The starting design was a 91-residue minibinder, modelled with its fourth strand lying along a strand of its target, a surface antigen domain-containing protein. All structures and shifts in binding described here were predicted, not measured.

Target sequence, possibly one domain of the protein: MSMRTRAAFQLSVGGLLLAGAIGAHAANLNFLNDTPIAYMKQADNDSLRKAAFEALDKKQDGESSTWNNEGLRNSTRIEAQLTPDATSKAGDRTCRQIHVVLSAKGQSMNLNPQFCRQGTGNWVMQKKN

Starting design: NNGGKMVNAVVKVVTPNKGLEEIKERIKEVLKEQGIEILSIKEHPLPDLGLVEFKVRAKFPKEGLKERVLKVFSELSKVKNIEMIAAIRID

Structure prediction before any mutation:
């Protein structure tokens, strides 16, 4: 167990994308070269993250919304479908999963991160396990 | 010969290096339930990351392709206690 197993175990690809960490750690994730993530630039990632948090704020479980990167200075069209799900509440803590299907260049990828927040605070990605 | 009804595809699933036979069987089950023909499955270790990539060469029915892709993703996301990343390329 030499390097970065703990990082891969503790971060989903969705977490890397939505946390803005893709550019710093992508060198060891050659699998991503054949996925829509390979075409994402920082501005695309920032825009998608904002759209994901808006969906978590405003959409009901099972209610889909769409995102694309038009206007973001990327010649590759990237699209996403965003669907919140599995909302649970314990006191002032709310947790939701969000299903994200990315598409670009005939490729699709599914990301299913879970987020929690206290009250109206910021959404914080949760680890699975 | 009915090459117009099927399309070639590659399904990739990346997962921690644990429980691989159960994961492999679940991938096969999900794909077969969706009418997807499996041509081959290869395992590629990613030892620096403690991960394994399953690369599945497959044929998908062209009819209902988008819905079928979404269903595959939905069913694979139900694997408990294991972070699994899935991607599909339609050729």
């Amino acid at each position: 167990m030499s390097m970065r197993t703990r990082a891969a175990f503790q971060l989903s690809v969705g977490g890397l994308l939505l946390a803005g960490a893709i550019g710093a750690h992508a060198a060891n994730l050659n699998f991503l070269n054949d996925t829509p993530i390979a075409y994402m630039k920082q501005a695309d990632n920032d825009s998608l993250r904002k759209a994901a948090f808006e969906a978590l704020d405003k959409k009901q479980d099972g209610e889909s919304s769409t995102w694309n990167n038009e206007g973001l200075r990327n010649s590759t069209r990237i699209e996403a479908q965003l669907t919140p799900d599995a909302t649970s509440k314990a006191g002032d803590r709310t947790c939701r999963q969000i299903h994200v299907v990315l598409s670009a260049k005939g490729q699709s990828m599914n990301l299913n991160p879970q987020f929690c927040r206290q009250g109206t605070g910021n959404w914080v990605m949760q680890k699975k396990n | 010969n009915n090459g117009g009804k099927m399309v070639n595809a590659v399904v990739k699933v990346v997962t921690p290096n644990k429980g691989l036979e159960e994961i492999k069987e679940r991938i096969k089950e999900v794909l077969k339930e969706q009418g997807i023909e499996i041509l081959s499955i290869k395992e590629h270790p990613l030892p620096d990351l403690g991960l394994v990539e399953f690369k599945v060469r497959a044929k998908f029915p062209k009819e209902g392709l988008k819905e079928r892709v979404l269903k595959v993703f939905s069913e694979l996301s139900k694997v408990k206690n294991i972070e699994m990343i899935a991607a599909i390329r339609i050729d």

The binder's A86, I88 and I90 made backbone hydrogen bonds with the target's N110, S108 and G106, respectively. The binder's K12, V14, I85 and A87 gathered around target F31, and K12 also formed a salt bridge with target D34. From the binder's second helix, L70 and F73 rested against target V101.

Round 1 tried F73->M. The phenylalanine had touched target V101, S108, M109 and N110, with a backbone hydrogen bond to N110. The predicted effect on binding was unfavorable. Methionine reached only target M109 and N110, the binder moved, and its strand lost the hydrogen bonds to target S108 and N110, despite new contacts with target V13 and F31. The broad ring probably helped keep the strands aligned, and F73 stayed.

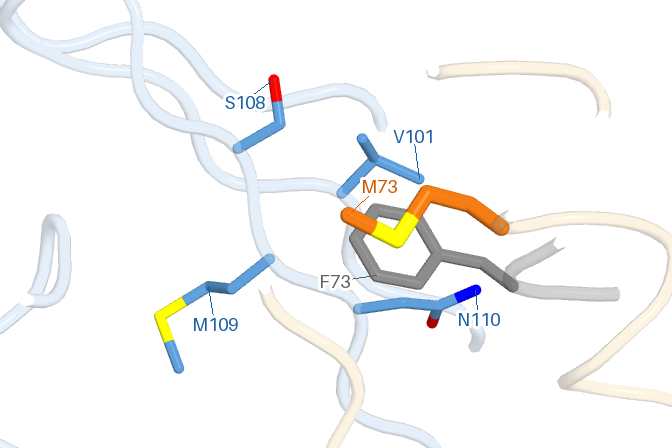
F73->M beside target V101, S108, M109 and N110, with the old side chain gray, the new one orange and target residues blue. Throughout, dashed lines are the polar contacts of just the one model drawn; a bond that most other predictions lack is treated as absent in the text.

Round 2 made the change N81->D at a loop residue that grazed target N129. Predicted binding held steady. The aspartate found no lasting partner, suggesting that this position contributed little. Like every change that merely tied, it was not carried forward.

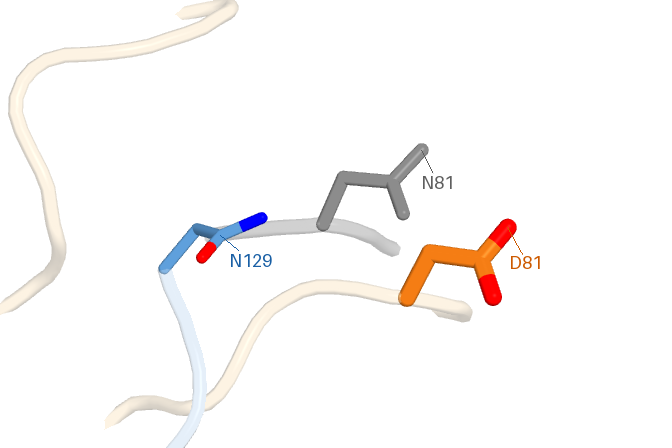
N81->D with target N129.

Round 3 shortened a fourth-strand side chain with E83->D, where glutamate had brushed target S12 and K128. In the model, the binder appeared to hold the target just as tightly. The aspartate lay against target K128, the pose shifted, and binder R89 gained a salt bridge with target D34, all without net benefit.

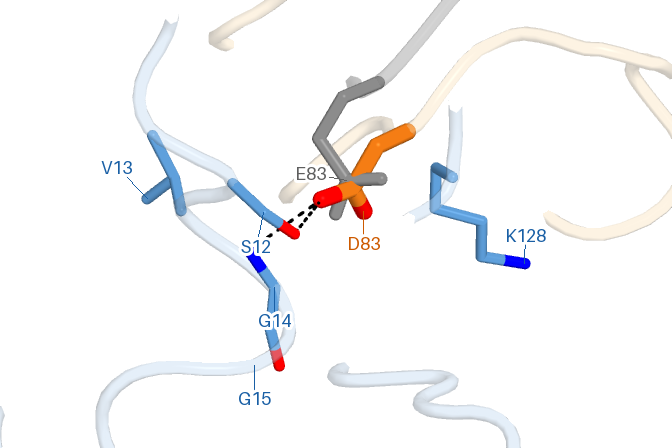
E83->D with target S12, V13, G14, G15 and K128.

Round 4 tested V14->R in the first strand, where valine had rested on target F31. This was a large predicted regression from the best design so far. The variant could not be placed reliably on the target and was dropped. A long, charged side chain probably suited the nonpolar cluster around that ring poorly.

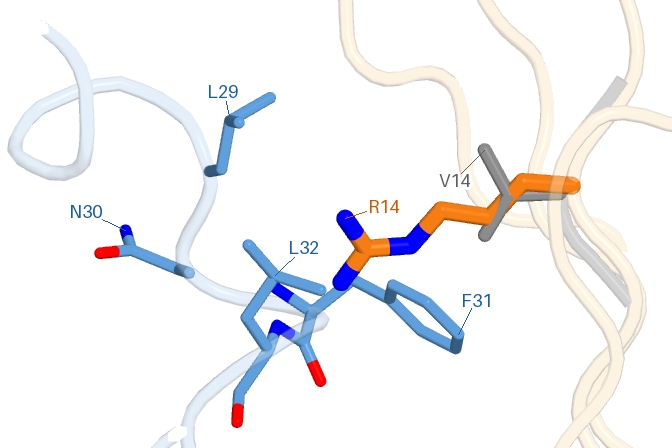
V14->R laid onto the earlier design's pose, with target L29, N30, F31 and L32.

Round 5 introduced A86->Y at a fourth-strand residue whose backbone paired with target N110. The computed effect was strongly unfavorable for binding, and alanine stayed. No dependable pose emerged, perhaps because tyrosine was too bulky to let the strands meet.

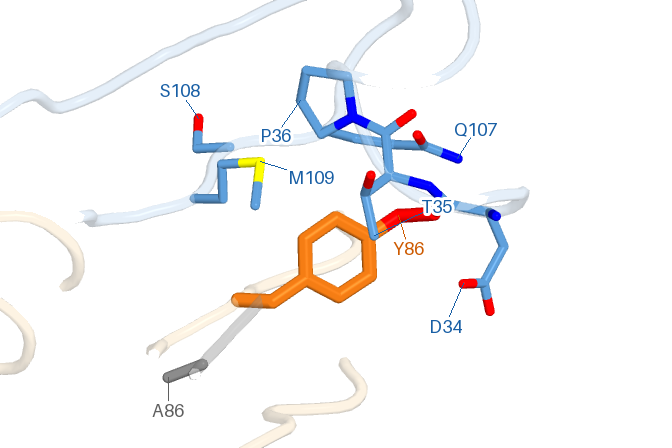
A86->Y with target D34, T35, P36, Q107, S108 and M109.

Round 6 tried F73->R, replacing the helix ring that lay across target V101 and S108 through N110. Predicted binding was far lower, and the change was discarded. There was no trustworthy pose to inspect. Taken with the methionine result, this suggested that the patch preferred a flat, nonpolar ring to a flexible chain, especially a charged one.

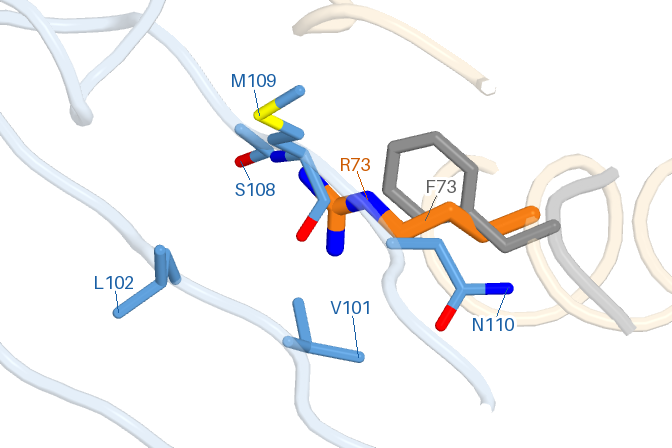
F73->R laid onto the earlier design's pose, with target V101, L102, S108, M109 and N110.

Round 7 reversed a first-strand charge with K12->E. The lysine had touched target F31 and formed the salt bridge with target D34. The modelled binder appeared to bind less tightly, so lysine was retained. Glutamate put a negative charge beside that aspartate, probably turning attraction into repulsion.

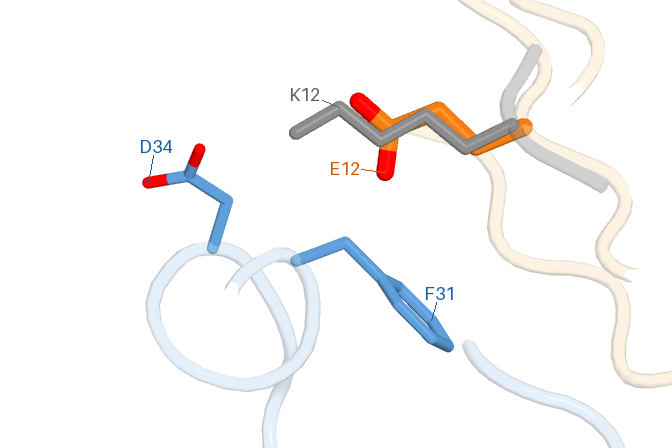
K12->E with target F31 and D34.

Round 8 tested R89->K in the fourth strand, where arginine had leaned on target Q107. The prediction was level with the best design so far. Lysine preserved that contact and added a salt bridge with target D34. With binder K12 already paired there, a second positive charge may have had little to offer.

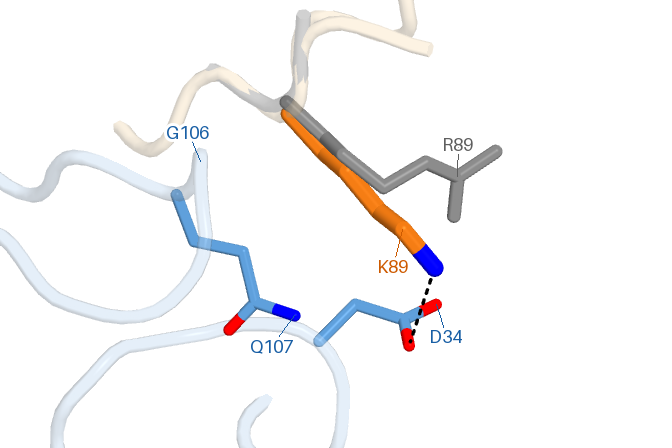
R89->K with target D34, G106 and Q107.

Round 9 made the change E53->R at a third-strand residue that only skimmed target F31. The predicted effect was neutral for binding. The binder shifted, but arginine made the same glancing contact, so charge seemed to matter little at this edge of the interface.

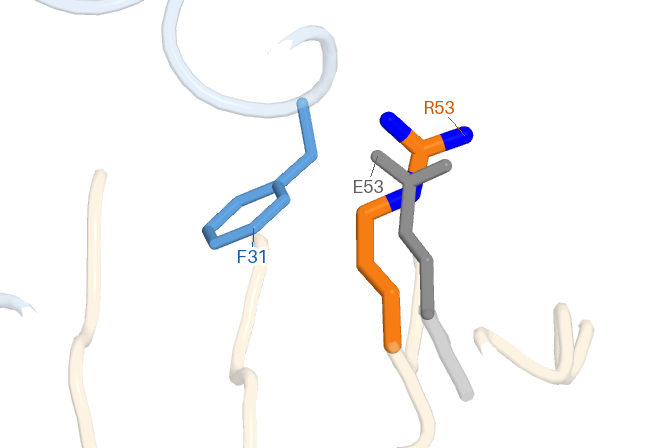
E53->R with target F31.

Round 10 tried P16->E in the first strand, where proline had no consistent contact with the target. Predicted binding was higher, and this became the best design so far. Glutamate lay against target Q10, the pose shifted, and binder K12 gained a hydrogen bond to the backbone of target F31. The new contacts may have helped, as may the removal of proline, which restricts a strand's backbone.

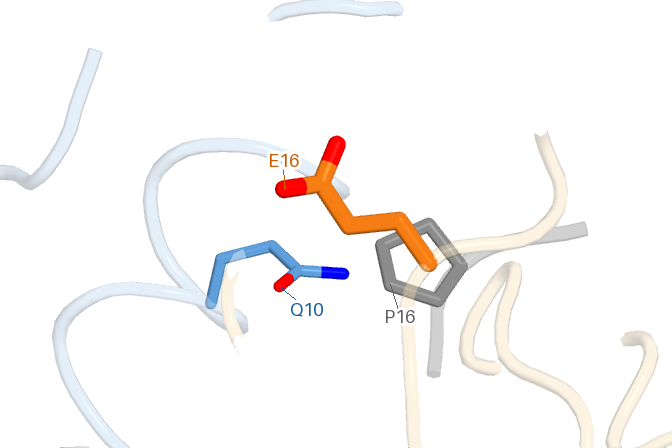
P16->E with target Q10.

Round 11 introduced G19->N at a loop position with no regular target partner. The binder appeared to bind just as tightly in the prediction. Asparagine found no partner either, probably because it lay too far from the target.

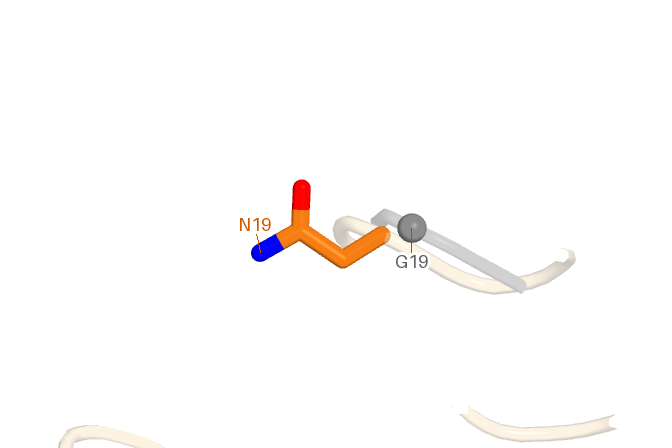
G19->N, with no target residue close enough to draw.

Round 12 tested E16->A, trimming away the glutamate that touched target Q10. This was a predicted improvement on the best design so far, and it was kept. Alanine scarcely reached that glutamine, while binder I85 gained a contact with target N110. Since both replacements outdid proline, the earlier gain probably owed more to freeing the backbone than to glutamate itself. Alanine may also have avoided the cost of partly burying a charge.

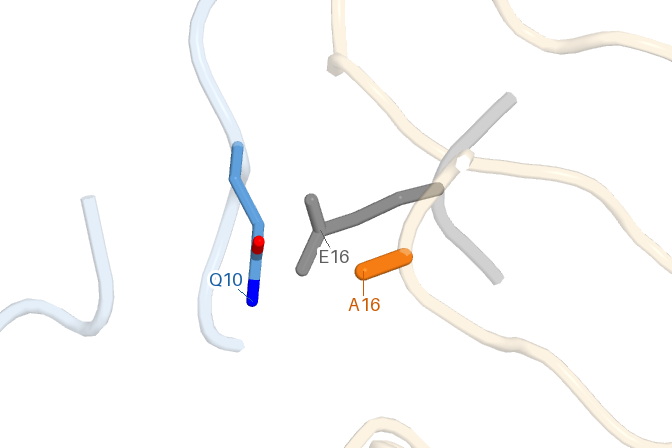
E16->A with target Q10.

Round 13 made the change A87->F. By then the strand pairing had slid by one residue, so that binder A87, rather than I88, made the backbone hydrogen bond with target S108. The computed effect was favorable for binding, and the change was carried forward with A16. Phenylalanine kept that bond and showed no new target contact, so the contacts did not explain the gain. Its greater preference for strands may have steadied the pairing edge.

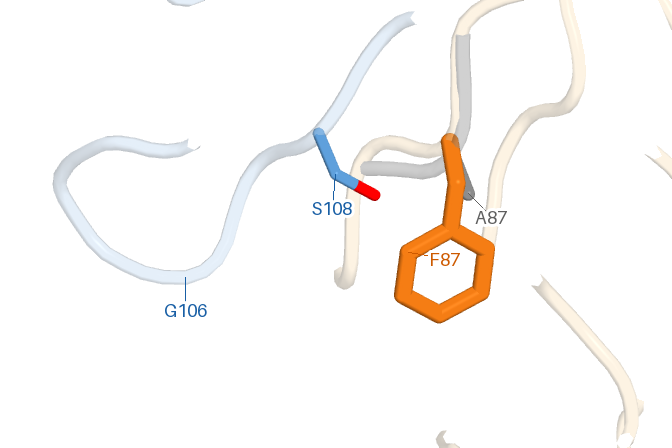
A87->F with target G106 and S108.

Round 14 tried K12->Y. The lysine had held both a hydrogen bond to the backbone of target F31 and the salt bridge with target D34. Predicted binding was lower, and lysine stayed. Tyrosine touched both residues and hydrogen-bonded to the aspartate, but binder D48 and L49 lost their respective contacts with target A27 and F31. As with glutamate, giving up the positive charge was a likely cost, which a neutral hydrogen bond apparently could not repay.

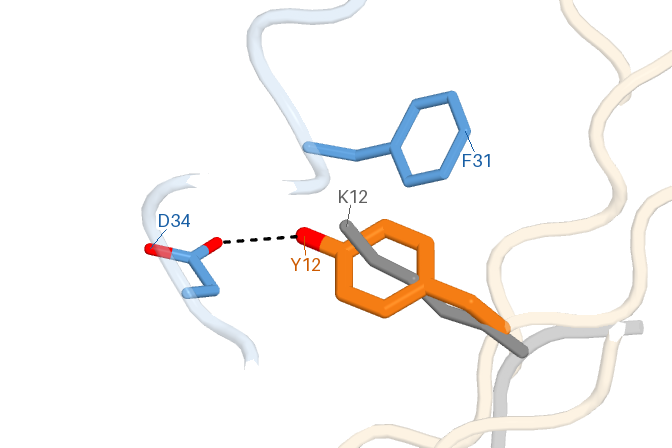
K12->Y with target F31 and D34.

Round 15 tested K66->E at a second-helix position that made no sustained contact with the target. The modelled binder appeared to hold on equally well. Glutamate also stayed out of the interface, which probably explained why reversing the charge mattered so little.

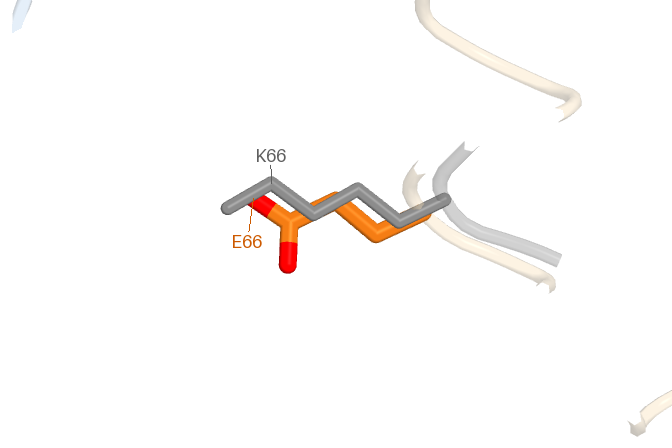
K66->E, with no target residue near enough to show.

Round 16 introduced I90->L in the loop after the fourth strand. The isoleucine no longer had its original hydrogen bond to target G106, or any other stable target contact. Predicted binding was about that of the best design so far. Leucine was likewise unengaged, so the different branching presumably had nothing to act on.

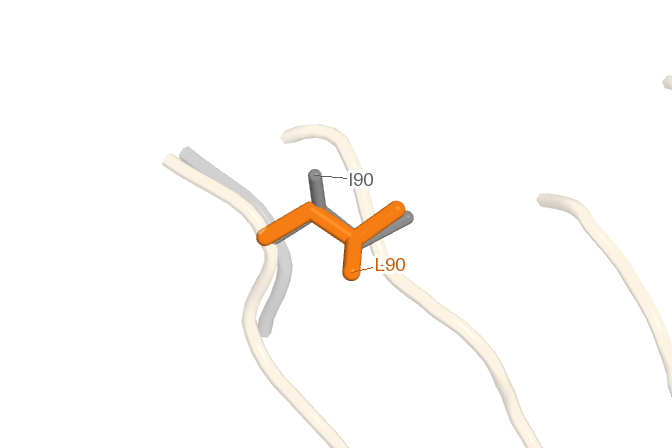
I90->L, with no target residue within drawing range.

Round 17 tried A86->P, where alanine now sat against target M109. The predicted effect was severely unfavorable for binding, and the change was rejected. The variant had no reliable placement on the target. Proline lacks an amide hydrogen and constrains the backbone, so it probably distorted the pairing strand.

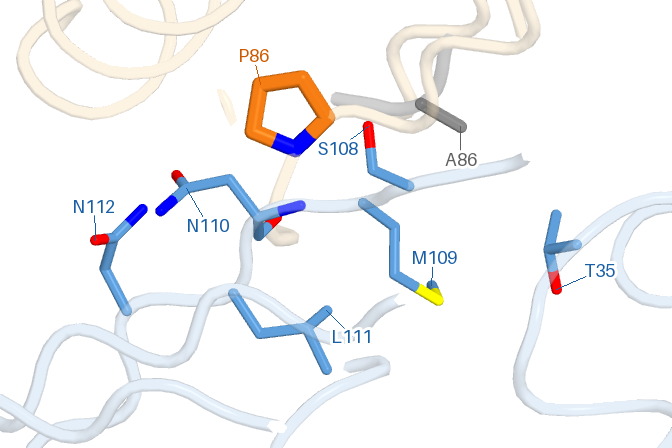
A86->P laid onto the earlier design's pose, with target T35 and S108 through N112.

Round 18 made the change A86->S, adding a hydroxyl to the small side chain against target M109. Computed binding was lower, so alanine remained. Serine kept that contact, but binder L49 parted from target L29, and binder I88 from target D34. A polar group probably sat poorly against methionine. Together with tyrosine and proline, it pointed to a need for a small, nonpolar residue that left the strand undistorted.

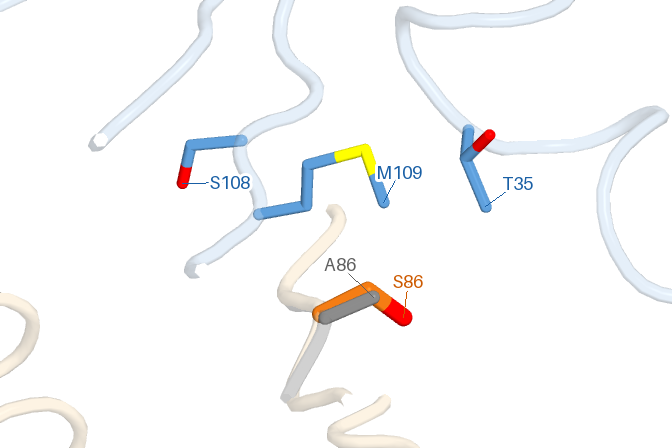
A86->S with target T35, S108 and M109.

The best design overall came from round 13 and differed from the start by P16->A and A87->F. It was predicted to bind far better than the starting design, with a confidently modelled interface.

Final design: NNGGKMVNAVVKVVTANKGLEEIKERIKEVLKEQGIEILSIKEHPLPDLGLVEFKVRAKFPKEGLKERVLKVFSELSKVKNIEMIAFIRID

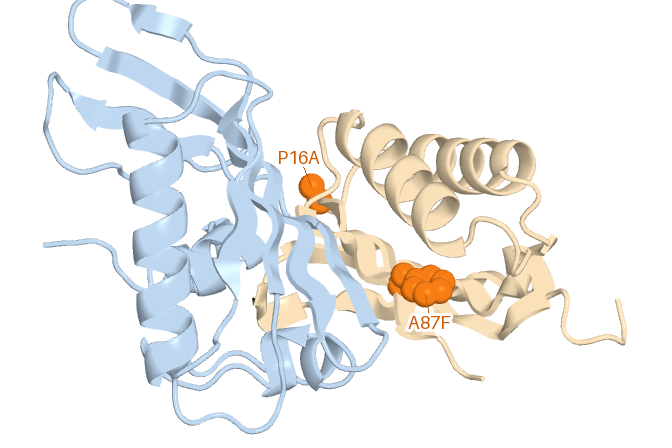
The whole final complex, with the target pale blue, the binder pale orange and the changed side chains, A16 and F87, as orange spheres.

The predictions favored a binder that paired a strand with the target's S108 to N110 stretch and surrounded target F31 with nonpolar side chains. In the final model, binder I85 and F87 supplied the backbone hydrogen bonds, with a small A86 between them against target M109, while binder M84 touched target V13, M109 and L111. Binder V14, L46 and L49 covered target F31, though only V14 was varied. The predictions also favored an aromatic ring at binder position 73, across target V101 and the pairing strand, and a positive charge at position 12 facing target D34. Alanine at 16 and phenylalanine at 87 were preferred, possibly for their effects on the binder's backbone.

The changes predicted to be most harmful were arginine at binder position 14 or 73 and tyrosine or proline at 86. Methionine at 73, serine at 86, replacing K12 and keeping proline at 16 also carried a predicted cost. Changes at the margins, or a second salt bridge to target D34, brought no predicted gain.